# Mutating a nanobody against a Sistotremastrum DRBM domain-containing protein

The target is a DRBM domain-containing protein from the fungus Sistotremastrum, possibly a single domain of a longer chain. The site spans strands, neighbouring loops and part of a helix.

Target sequence: MDRLKTAIKEYTFSTSRNYLDQVNELAQQKQIDLTWGESRNGPNHDVVWQAWPIVAGKAYPDYNRAGKNIQEAKRNSAQEMISIQGTETK

Starting nanobody: QVQLQESGGGLVQAGGSLRLSCKASGITVSSAFMTWYRQAPGKERELVALIRTDGSTRTVDSVKGRFTISRDNVQNTVYLEMNNLKPEDTAVYYCNAFSYRRNKPYWGQGTQVTVSS

Predicted complex (target, then binder):
Amino acid sequence: MDRLKTAIKEYTFSTSRNYLDQVNELAQQKQIDLTWGESRNGPNHDVVWQAWPIVAGKAYPDYNRAGKNIQEAKRNSAQEMISIQGTETK
Amino acid sequence: QVQLQESGGGLVQAGGSLRLSCKASGITVSSAFMTWYRQAPGKERELVALIRTDGSTRTVDSVKGRFTISRDNVQNTVYLEMNNLKPEDTAVYYCNAFSYRRNKPYWGQGTQVTVSS
């Protein structure tokens, strides 16, 4: 996670592309093992998805976020990684 | 089997207070990443507060200073103390537990909080 935090802080994200794709590409460029946990839950009429980063086999639920579908949950998780990295520079 | 049971919701006047409880079974709250979410009608479920295994906490800016997450490891229960409630806090509040052993999250059924003006 520390290497990924540093990479995110130093990277200039493009507003013309979704941030989930850019975080995945950045991790690949830096040879950081990043995958995504996924969960589907809730009643039939109100299904909720969650997603969280898995870095080098370790889950980081600080960035676990919900969404109406799995892609939205992953986008929300990736956005939190970008926001928290910028906030937690110390 | 992991089960989370929320309670303590209800109808309250603006400016009032409630304490929500999330009693867990099948998972130890001190060994899990515990979160409160809420979902208002027509909105997506959003994070409200979290407590980590080491006891450190975080709340979102919209409720900072008004809501406090805590836990009681003996009762295996997580709390959300809500003060100075506003109509915009009206939502179903959900407890969520992330199990490091199982590498997955679990939800409770939710408890309704309604804040009237």
């Amino acid at each position: 996670m520390d290497r990924l935090k540093t990479a995110i802080k130093e990277y200039t994200f493009s507003t013309s592309r979704n941030y989930l794709d850019q975080v995945n590409e950045l991790a690949q460029q830096k040879q950081i093992d990043l995958t995504w946990g996924e969960s589907r839950n809730g009643p039939n009429h109100d299904v909720v998805w969650q997603a969280w980063p898995i870095v080098a086999g370790k889950a980081y639920p600080d960035y676990n976020r919900a969404g109406k579908n799995i892609q939205e949950a992953k986008r929300n998780s990736a956005q939190e990684m970008i926001s928290i990295q910028g906030t937690e520079t110390k | 089997q992991v089960q989370l049971q929320e309670s303590g919701g209800g109808l309250v006047q603006a400016g009032g207070s409630l304490r929500l409880s999330c009693k867990a079974s099948g998972i130890t709250v001190s060994s899990a990443f515990m979160t409160w979410y809420r979902q208002a009608p027509g909105k997506e479920r959003e994070l409200v507060a979290l407590i980590r295994t080491d006891g450190s906490t975080r709340t979102v800016d919209s409720v900072k200073g008004r809501f406090t997450i805590s836990r009681d490891n003996v009762q295996n229960t997580v709390y959300l103390e809500m003060n100075n409630l506003k109509p915009e806090d009206t939502a179903v509040y959900y407890c969520n537990a992330f199990s490091y052993r199982r590498n997955k999250p679990y939800w409770g059924q939710g408890t309704q909080v309604t804040v009237s003006s």

Numbering is sequential along each chain, with no antibody scheme applied. All structures and binding effects are computational estimates that experiments would have to confirm.

In the starting model, the nanobody's CDR3 residues Phe98, Tyr100 and Pro105 cover a patch around target Trp52 and Pro61, while its Asn96 and Trp107 hydrogen-bond to target Gln50. Phe33 in CDR1 rests against target Pro61 and Asp62. In CDR2, Arg52 and Arg58 form salt bridges with target Asp62 and Glu80, respectively.

## 1. T57H/K104W

With T57H in CDR2 and K104W in CDR3, the candidate ranks higher than the starting design. Binder Lys104 only grazes target Trp52, whereas Trp104 lies against both Trp52 and Ser39, and a broad indole plausibly suits this aromatic strand surface. His57 gains a faint contact with target Thr89. Binder Tyr37 also moves its hydrogen bond from the backbone of target Asn64 to that of Ala66. Neither mutation can be credited alone, and both are carried forward in the current lead.

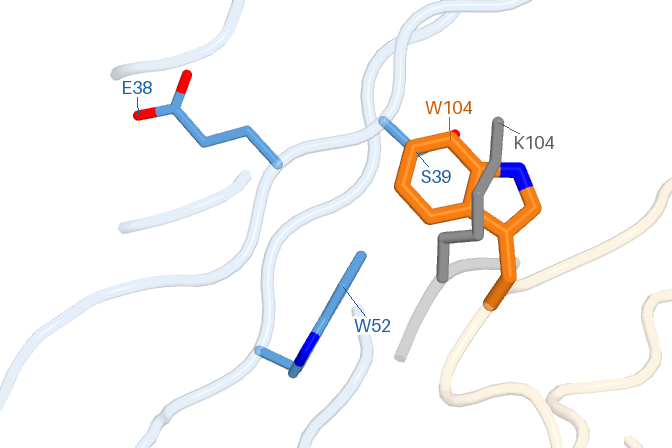
K104W beside target Glu38, Ser39 and Trp52, with the old side chain gray, the new one orange and the target residues blue. In every panel, a dashed line is a polar contact in that particular model; only those that persist from model to model count as bonds in the text.

## 2. L50I/F98Y

Combining L50I in CDR2 with F98Y in CDR3 gives a candidate that scores far below the current lead. Binder position 50 loses its light touch on target Arg65. Tyr98 keeps target Trp52 and Pro61 and adds a hydrogen bond to Trp52, but leaves Asn64. The pose shifts, and binder Tyr37 and Tyr100 lose their hydrogen bonds to target Ala66 and Asp62. The extra hydroxyl may be hard to accommodate, though the isoleucine could also be responsible.

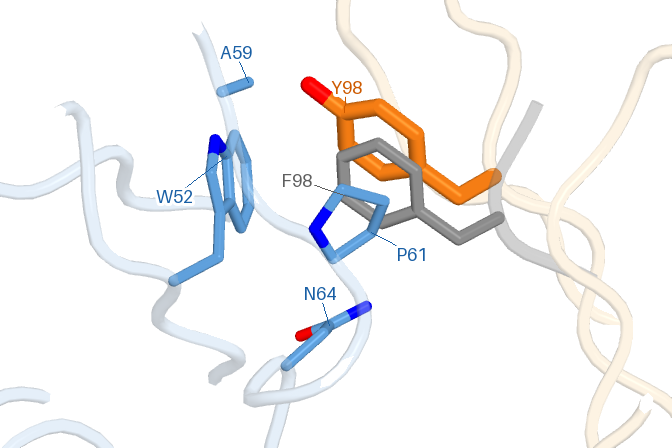
F98Y with target Trp52, Ala59, Pro61 and Asn64.

## 3. W104N

The CDR3 mutant W104N is predicted to bind worse. The small amide only brushes target Ser39 and Trp52, which the indole covers, and the hydrogen bonds from binder Tyr37 and Tyr100 disappear. This suggests that a large ring is useful here, and Trp104 stays.

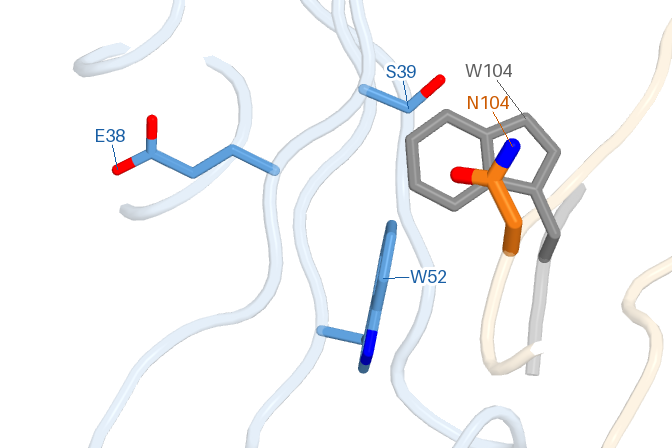
W104N next to target Glu38, Ser39 and Trp52.

## 4. R52Y

R52Y, in CDR2, ranks far lower than the current lead. Binder Arg52 lies against target Asp62 and forms salt bridges with it and with Glu88, which a neutral tyrosine cannot do. The candidate cannot be placed reliably on the target, so its contacts are unknown, but lost charge pairing is a likely cause.

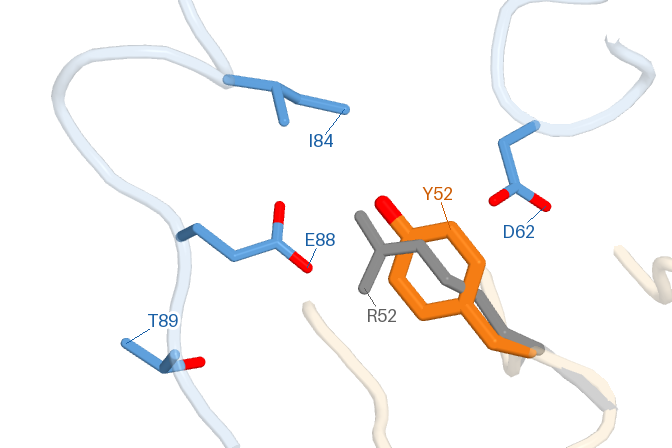
R52Y laid onto the earlier design's pose, with target Asp62, Ile84, Glu88 and Thr89.

## 5. T53S

The candidate carrying T53S in CDR2 scores above the current lead. The mutation removes a methyl group and keeps the hydroxyl. Neither residue touches the target consistently, so the contacts do not explain the gain. Ser53 is carried forward.

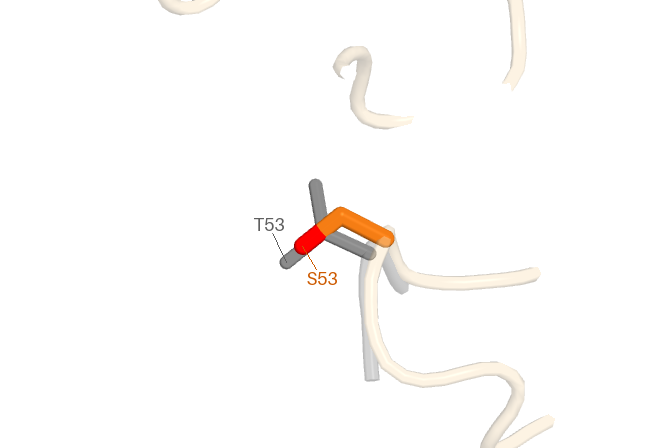
T53S, with no target residue close enough to be drawn.

## 6. R102E

R102E reverses a charge in CDR3 and leaves the ranking about the same. Neither side chain has a stable partner on the target, which may be why the swap is tolerated. Binder Asn103 gains a contact with target Ala59 without evident benefit. The current lead keeps Arg102.

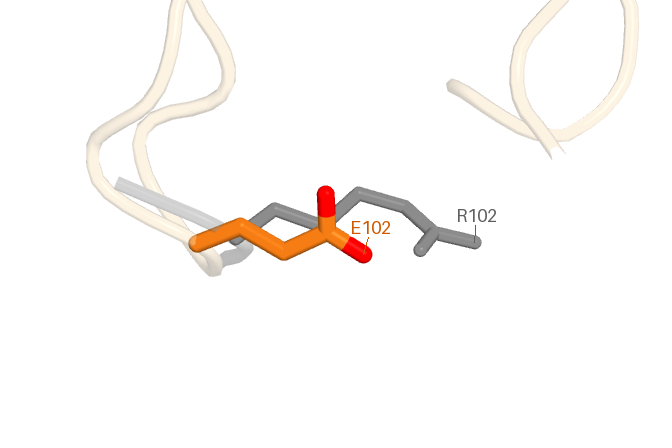
R102E, with no target residue within drawing distance.

## 7. R101E

With R101E, the same reversal one position earlier in CDR3, the nanobody is predicted to bind better. Neither residue makes steady contact with the target, and binder Trp107 even loses its hydrogen bond to target Gln50, so the contacts offer no explanation. Net charge alone seems insufficient, since R102E changes it equally; a local effect on the loop is possible. This candidate becomes the current lead.

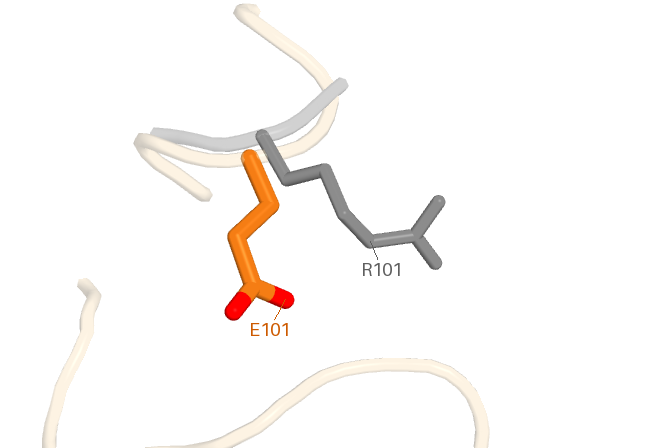
R101E, with no target residue near enough to appear.

## 8. N96D

N96D, at the base of CDR3, ranks lower. Asp96 keeps the hydrogen bond to target Gln50 and adds one to Asn64. Binder Trp107 regains its bond to Gln50, while binder Leu47 loses contact with target Arg65. The cost of shielding a charge from water between neutral partners may outweigh the added bonds. Asn96 is retained.

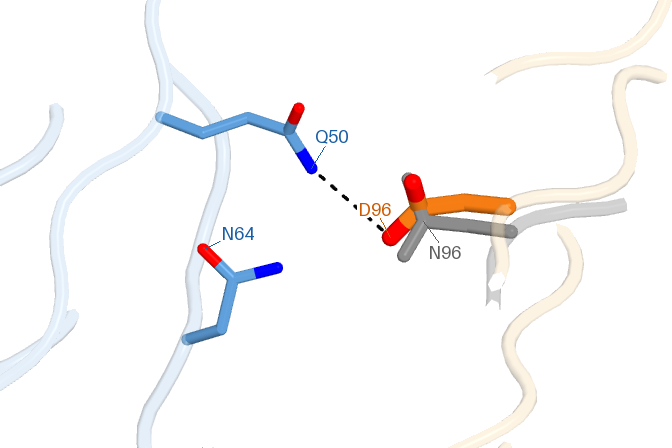
N96D with target Gln50 and Asn64.

## 9. F98E/Y100H

The CDR3 pair F98E/Y100H scores far below the current lead. In the lead, Phe98 contacts target Trp52, Pro61 and Asn64, while Tyr100 sits against Pro61 and hydrogen-bonds to Asp62. No dependable binding arrangement emerges for the mutant. A carboxylate probably suits this largely nonpolar patch poorly, but the two mutations cannot be separated.

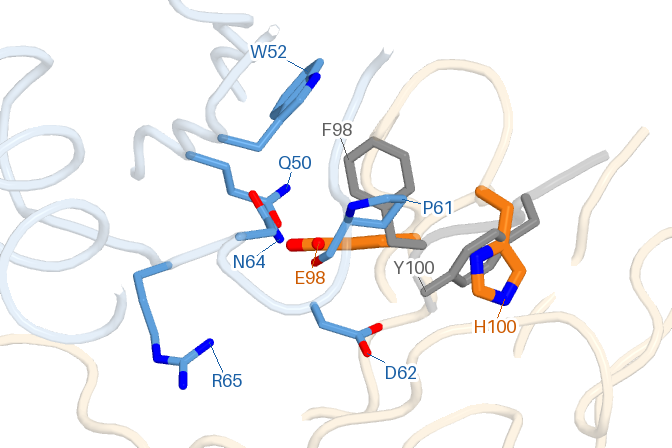
F98E/Y100H laid onto the earlier design's pose, with target Gln50, Trp52, Pro61, Asp62, Asn64 and Arg65.

## 10. F33R

Predicted binding is far worse with F33R in CDR1. Binder Phe33 rests on target Pro61 and Asp62. Arginine might in principle pair with that aspartate, but the model finds no trustworthy placement for the candidate. A flexible, charged chain is presumably a poor substitute for a ring against proline.

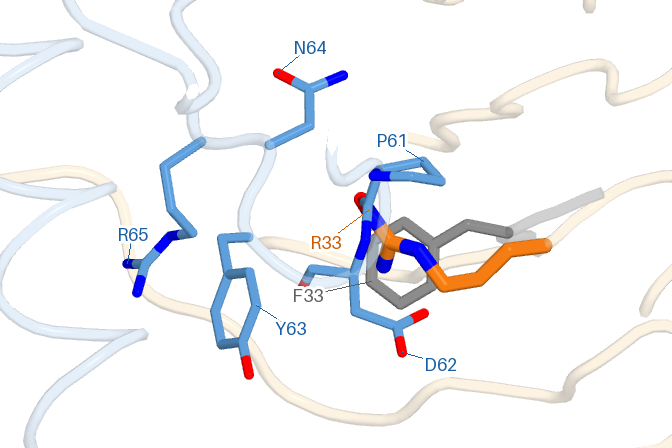
F33R near target Pro61, Asp62, Tyr63, Asn64 and Arg65.

## 11. F98H

F98H in CDR3 ranks about level with the current lead. His98 preserves the packing against target Trp52 and Pro61 and hydrogen-bonds to Asn64, which binder Phe33 now also touches. A flat imidazole appears able to stand in for the phenyl ring. With no clear gain, Phe98 stays.

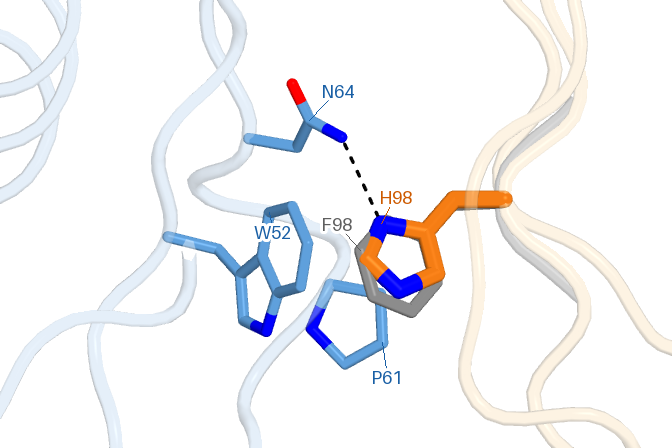
F98H among target Trp52, Pro61 and Asn64.

## 12. F33A

The CDR1 mutation F33A ranks far lower. Ala33 still touches target Pro61 but no longer reaches Asp62. A lone methyl group probably leaves too much of this target loop uncovered.

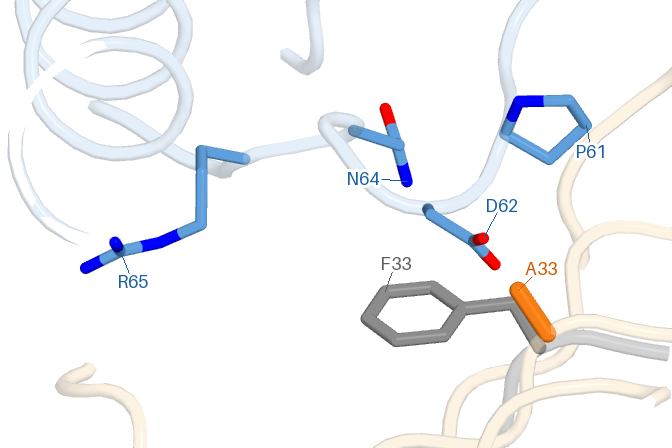
F33A with target Pro61, Asp62, Asn64 and Arg65.

## 13. F98I

With F98I in CDR3, the candidate is predicted to bind much worse. Ile98 holds on to target Pro61 and Asn64 but loses Trp52, and binder Trp107 loses target Ala66. Hydrophobicity alone seems insufficient, given that the more polar histidine is tolerated.

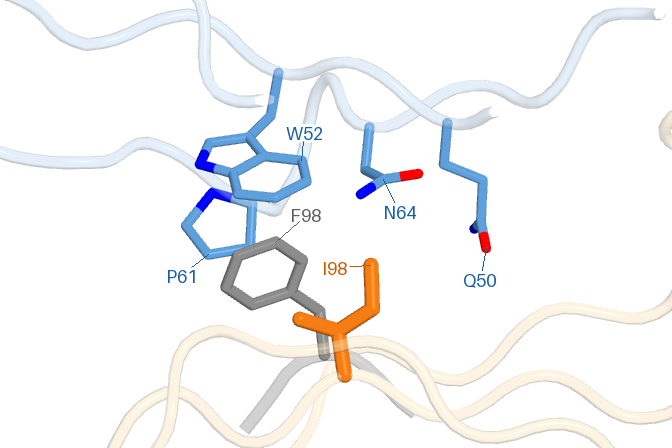
F98I beside target Gln50, Trp52, Pro61 and Asn64.

## 14. F33L/S56K

Together, F33L in CDR1 and S56K in CDR2 score far below the current lead. Leu33 retains contact with target Pro61 and Asp62, and Lys56 reaches target Thr87 where serine had no steady partner. Binder Leu47 loses target Arg65. These modest changes do not readily explain so large a drop, and this candidate alone cannot assign it to either mutation.

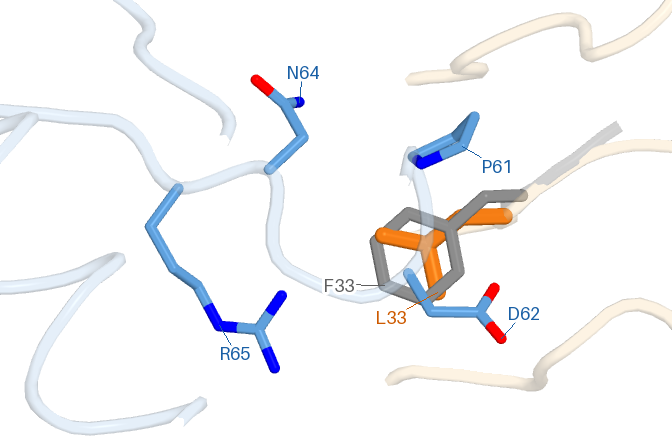
F33L with target Pro61, Asp62, Asn64 and Arg65.

## 15. R58G

R58G in CDR2 leaves predicted binding essentially unchanged. Glycine gives up a salt bridge to target Glu80 and a contact with Thr87, but it also removes a positive charge from beside target Arg65. Lost attraction and relieved repulsion may roughly cancel. The current lead keeps Arg58.

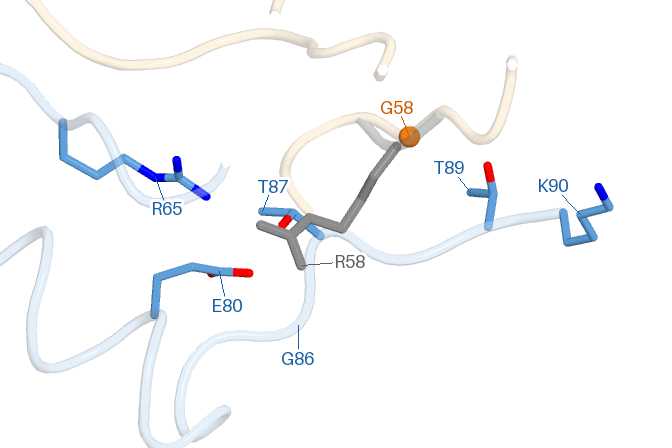
R58G with target Arg65, Glu80, Gly86, Thr87, Thr89 and Lys90.

## 16. F98L

The candidate with F98L in CDR3 ranks much lower. Leu98 touches target Trp52, Pro61 and Asn64 just as phenylalanine does, so its partners do not explain the result. Some contacts appear elsewhere, including a hydrogen bond from binder Gln39 to target Asp46, while binder Trp107 loses target Ala66, as with isoleucine. A flat ring may fit this patch more closely than either branched chain.

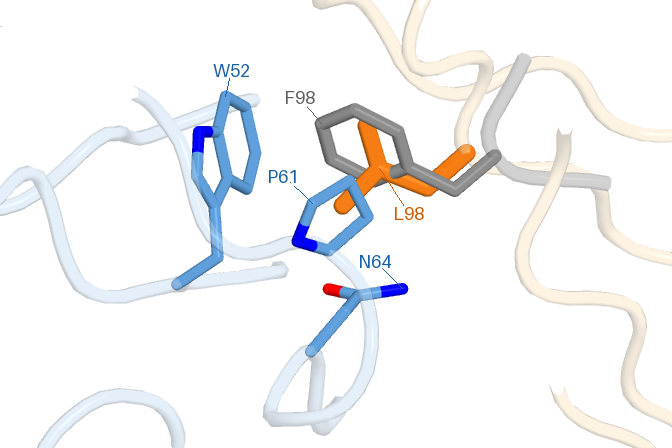
F98L against target Trp52, Pro61 and Asn64.

## 17. F33L

On its own, F33L in CDR1 scores below the current lead. Leu33 keeps target Asp62 but here loses Pro61, consistent with a preference for a ring against the proline. Binder Leu47 again loses target Arg65, while binder Lys64 gains target Thr87. The drop is smaller than for F33L/S56K, suggesting that S56K adds to the penalty in that pair.

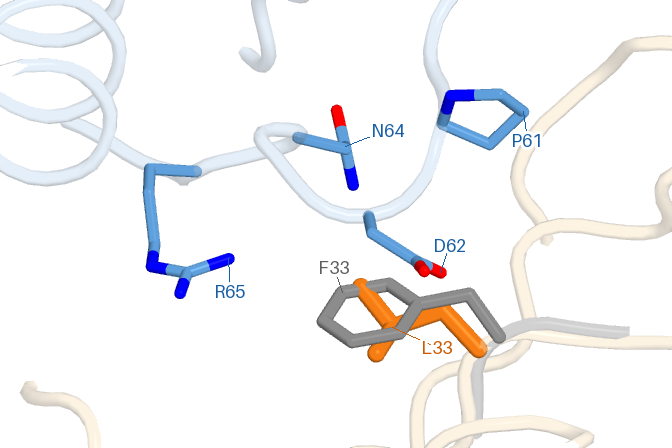
F33L near target Pro61, Asp62, Asn64 and Arg65.

## Final design

The best design overall is candidate 7, carrying T53S/T57H/R101E/K104W. It ranks far higher than the starting nanobody, and its interface is predicted with confidence.

Final sequence: QVQLQESGGGLVQAGGSLRLSCKASGITVSSAFMTWYRQAPGKERELVALIRSDGSHRTVDSVKGRFTISRDNVQNTVYLEMNNLKPEDTAVYYCNAFSYERNWPYWGQGTQVTVSS

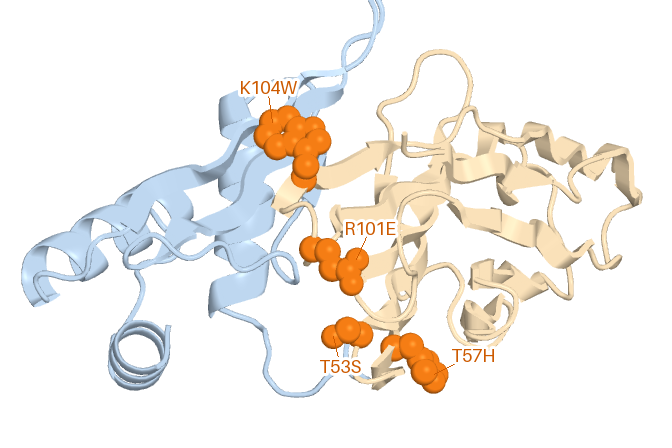
The final complex, with the target pale blue, the binder pale orange and the side chains that differ from the start as orange spheres.

## What this target wants from a binder

The predictions favor flat rings over target Trp52 and Pro61: phenylalanine at binder position 33, phenylalanine or histidine at 98, and tryptophan at 104. They also favor binder Arg52 opposite target Asp62 and neutral Asn96 opposite target Gln50. Binder Tyr37, Tyr100, Pro105 and Trp107 extend the modelled interface, although none is tested alone.

Away from direct contact, the predictions prefer binder Ser53 and Glu101 for reasons that remain unclear. His57 is retained without separate evidence of benefit, and positions 58 and 102 tolerate the substitutions tried.

The binder changes predicted to be harmful are aliphatic side chains at 33 or 98, arginine at 33, tyrosine at 52, aspartate at 96 and asparagine at 104. Tyrosine or glutamate at 98 and lysine at 56 are also suspect, though each appears only in a double mutant. An added hydrogen bond does not by itself improve predicted binding, and keeping the aromatic fit and the charge pairing with target Asp62 appears to matter more.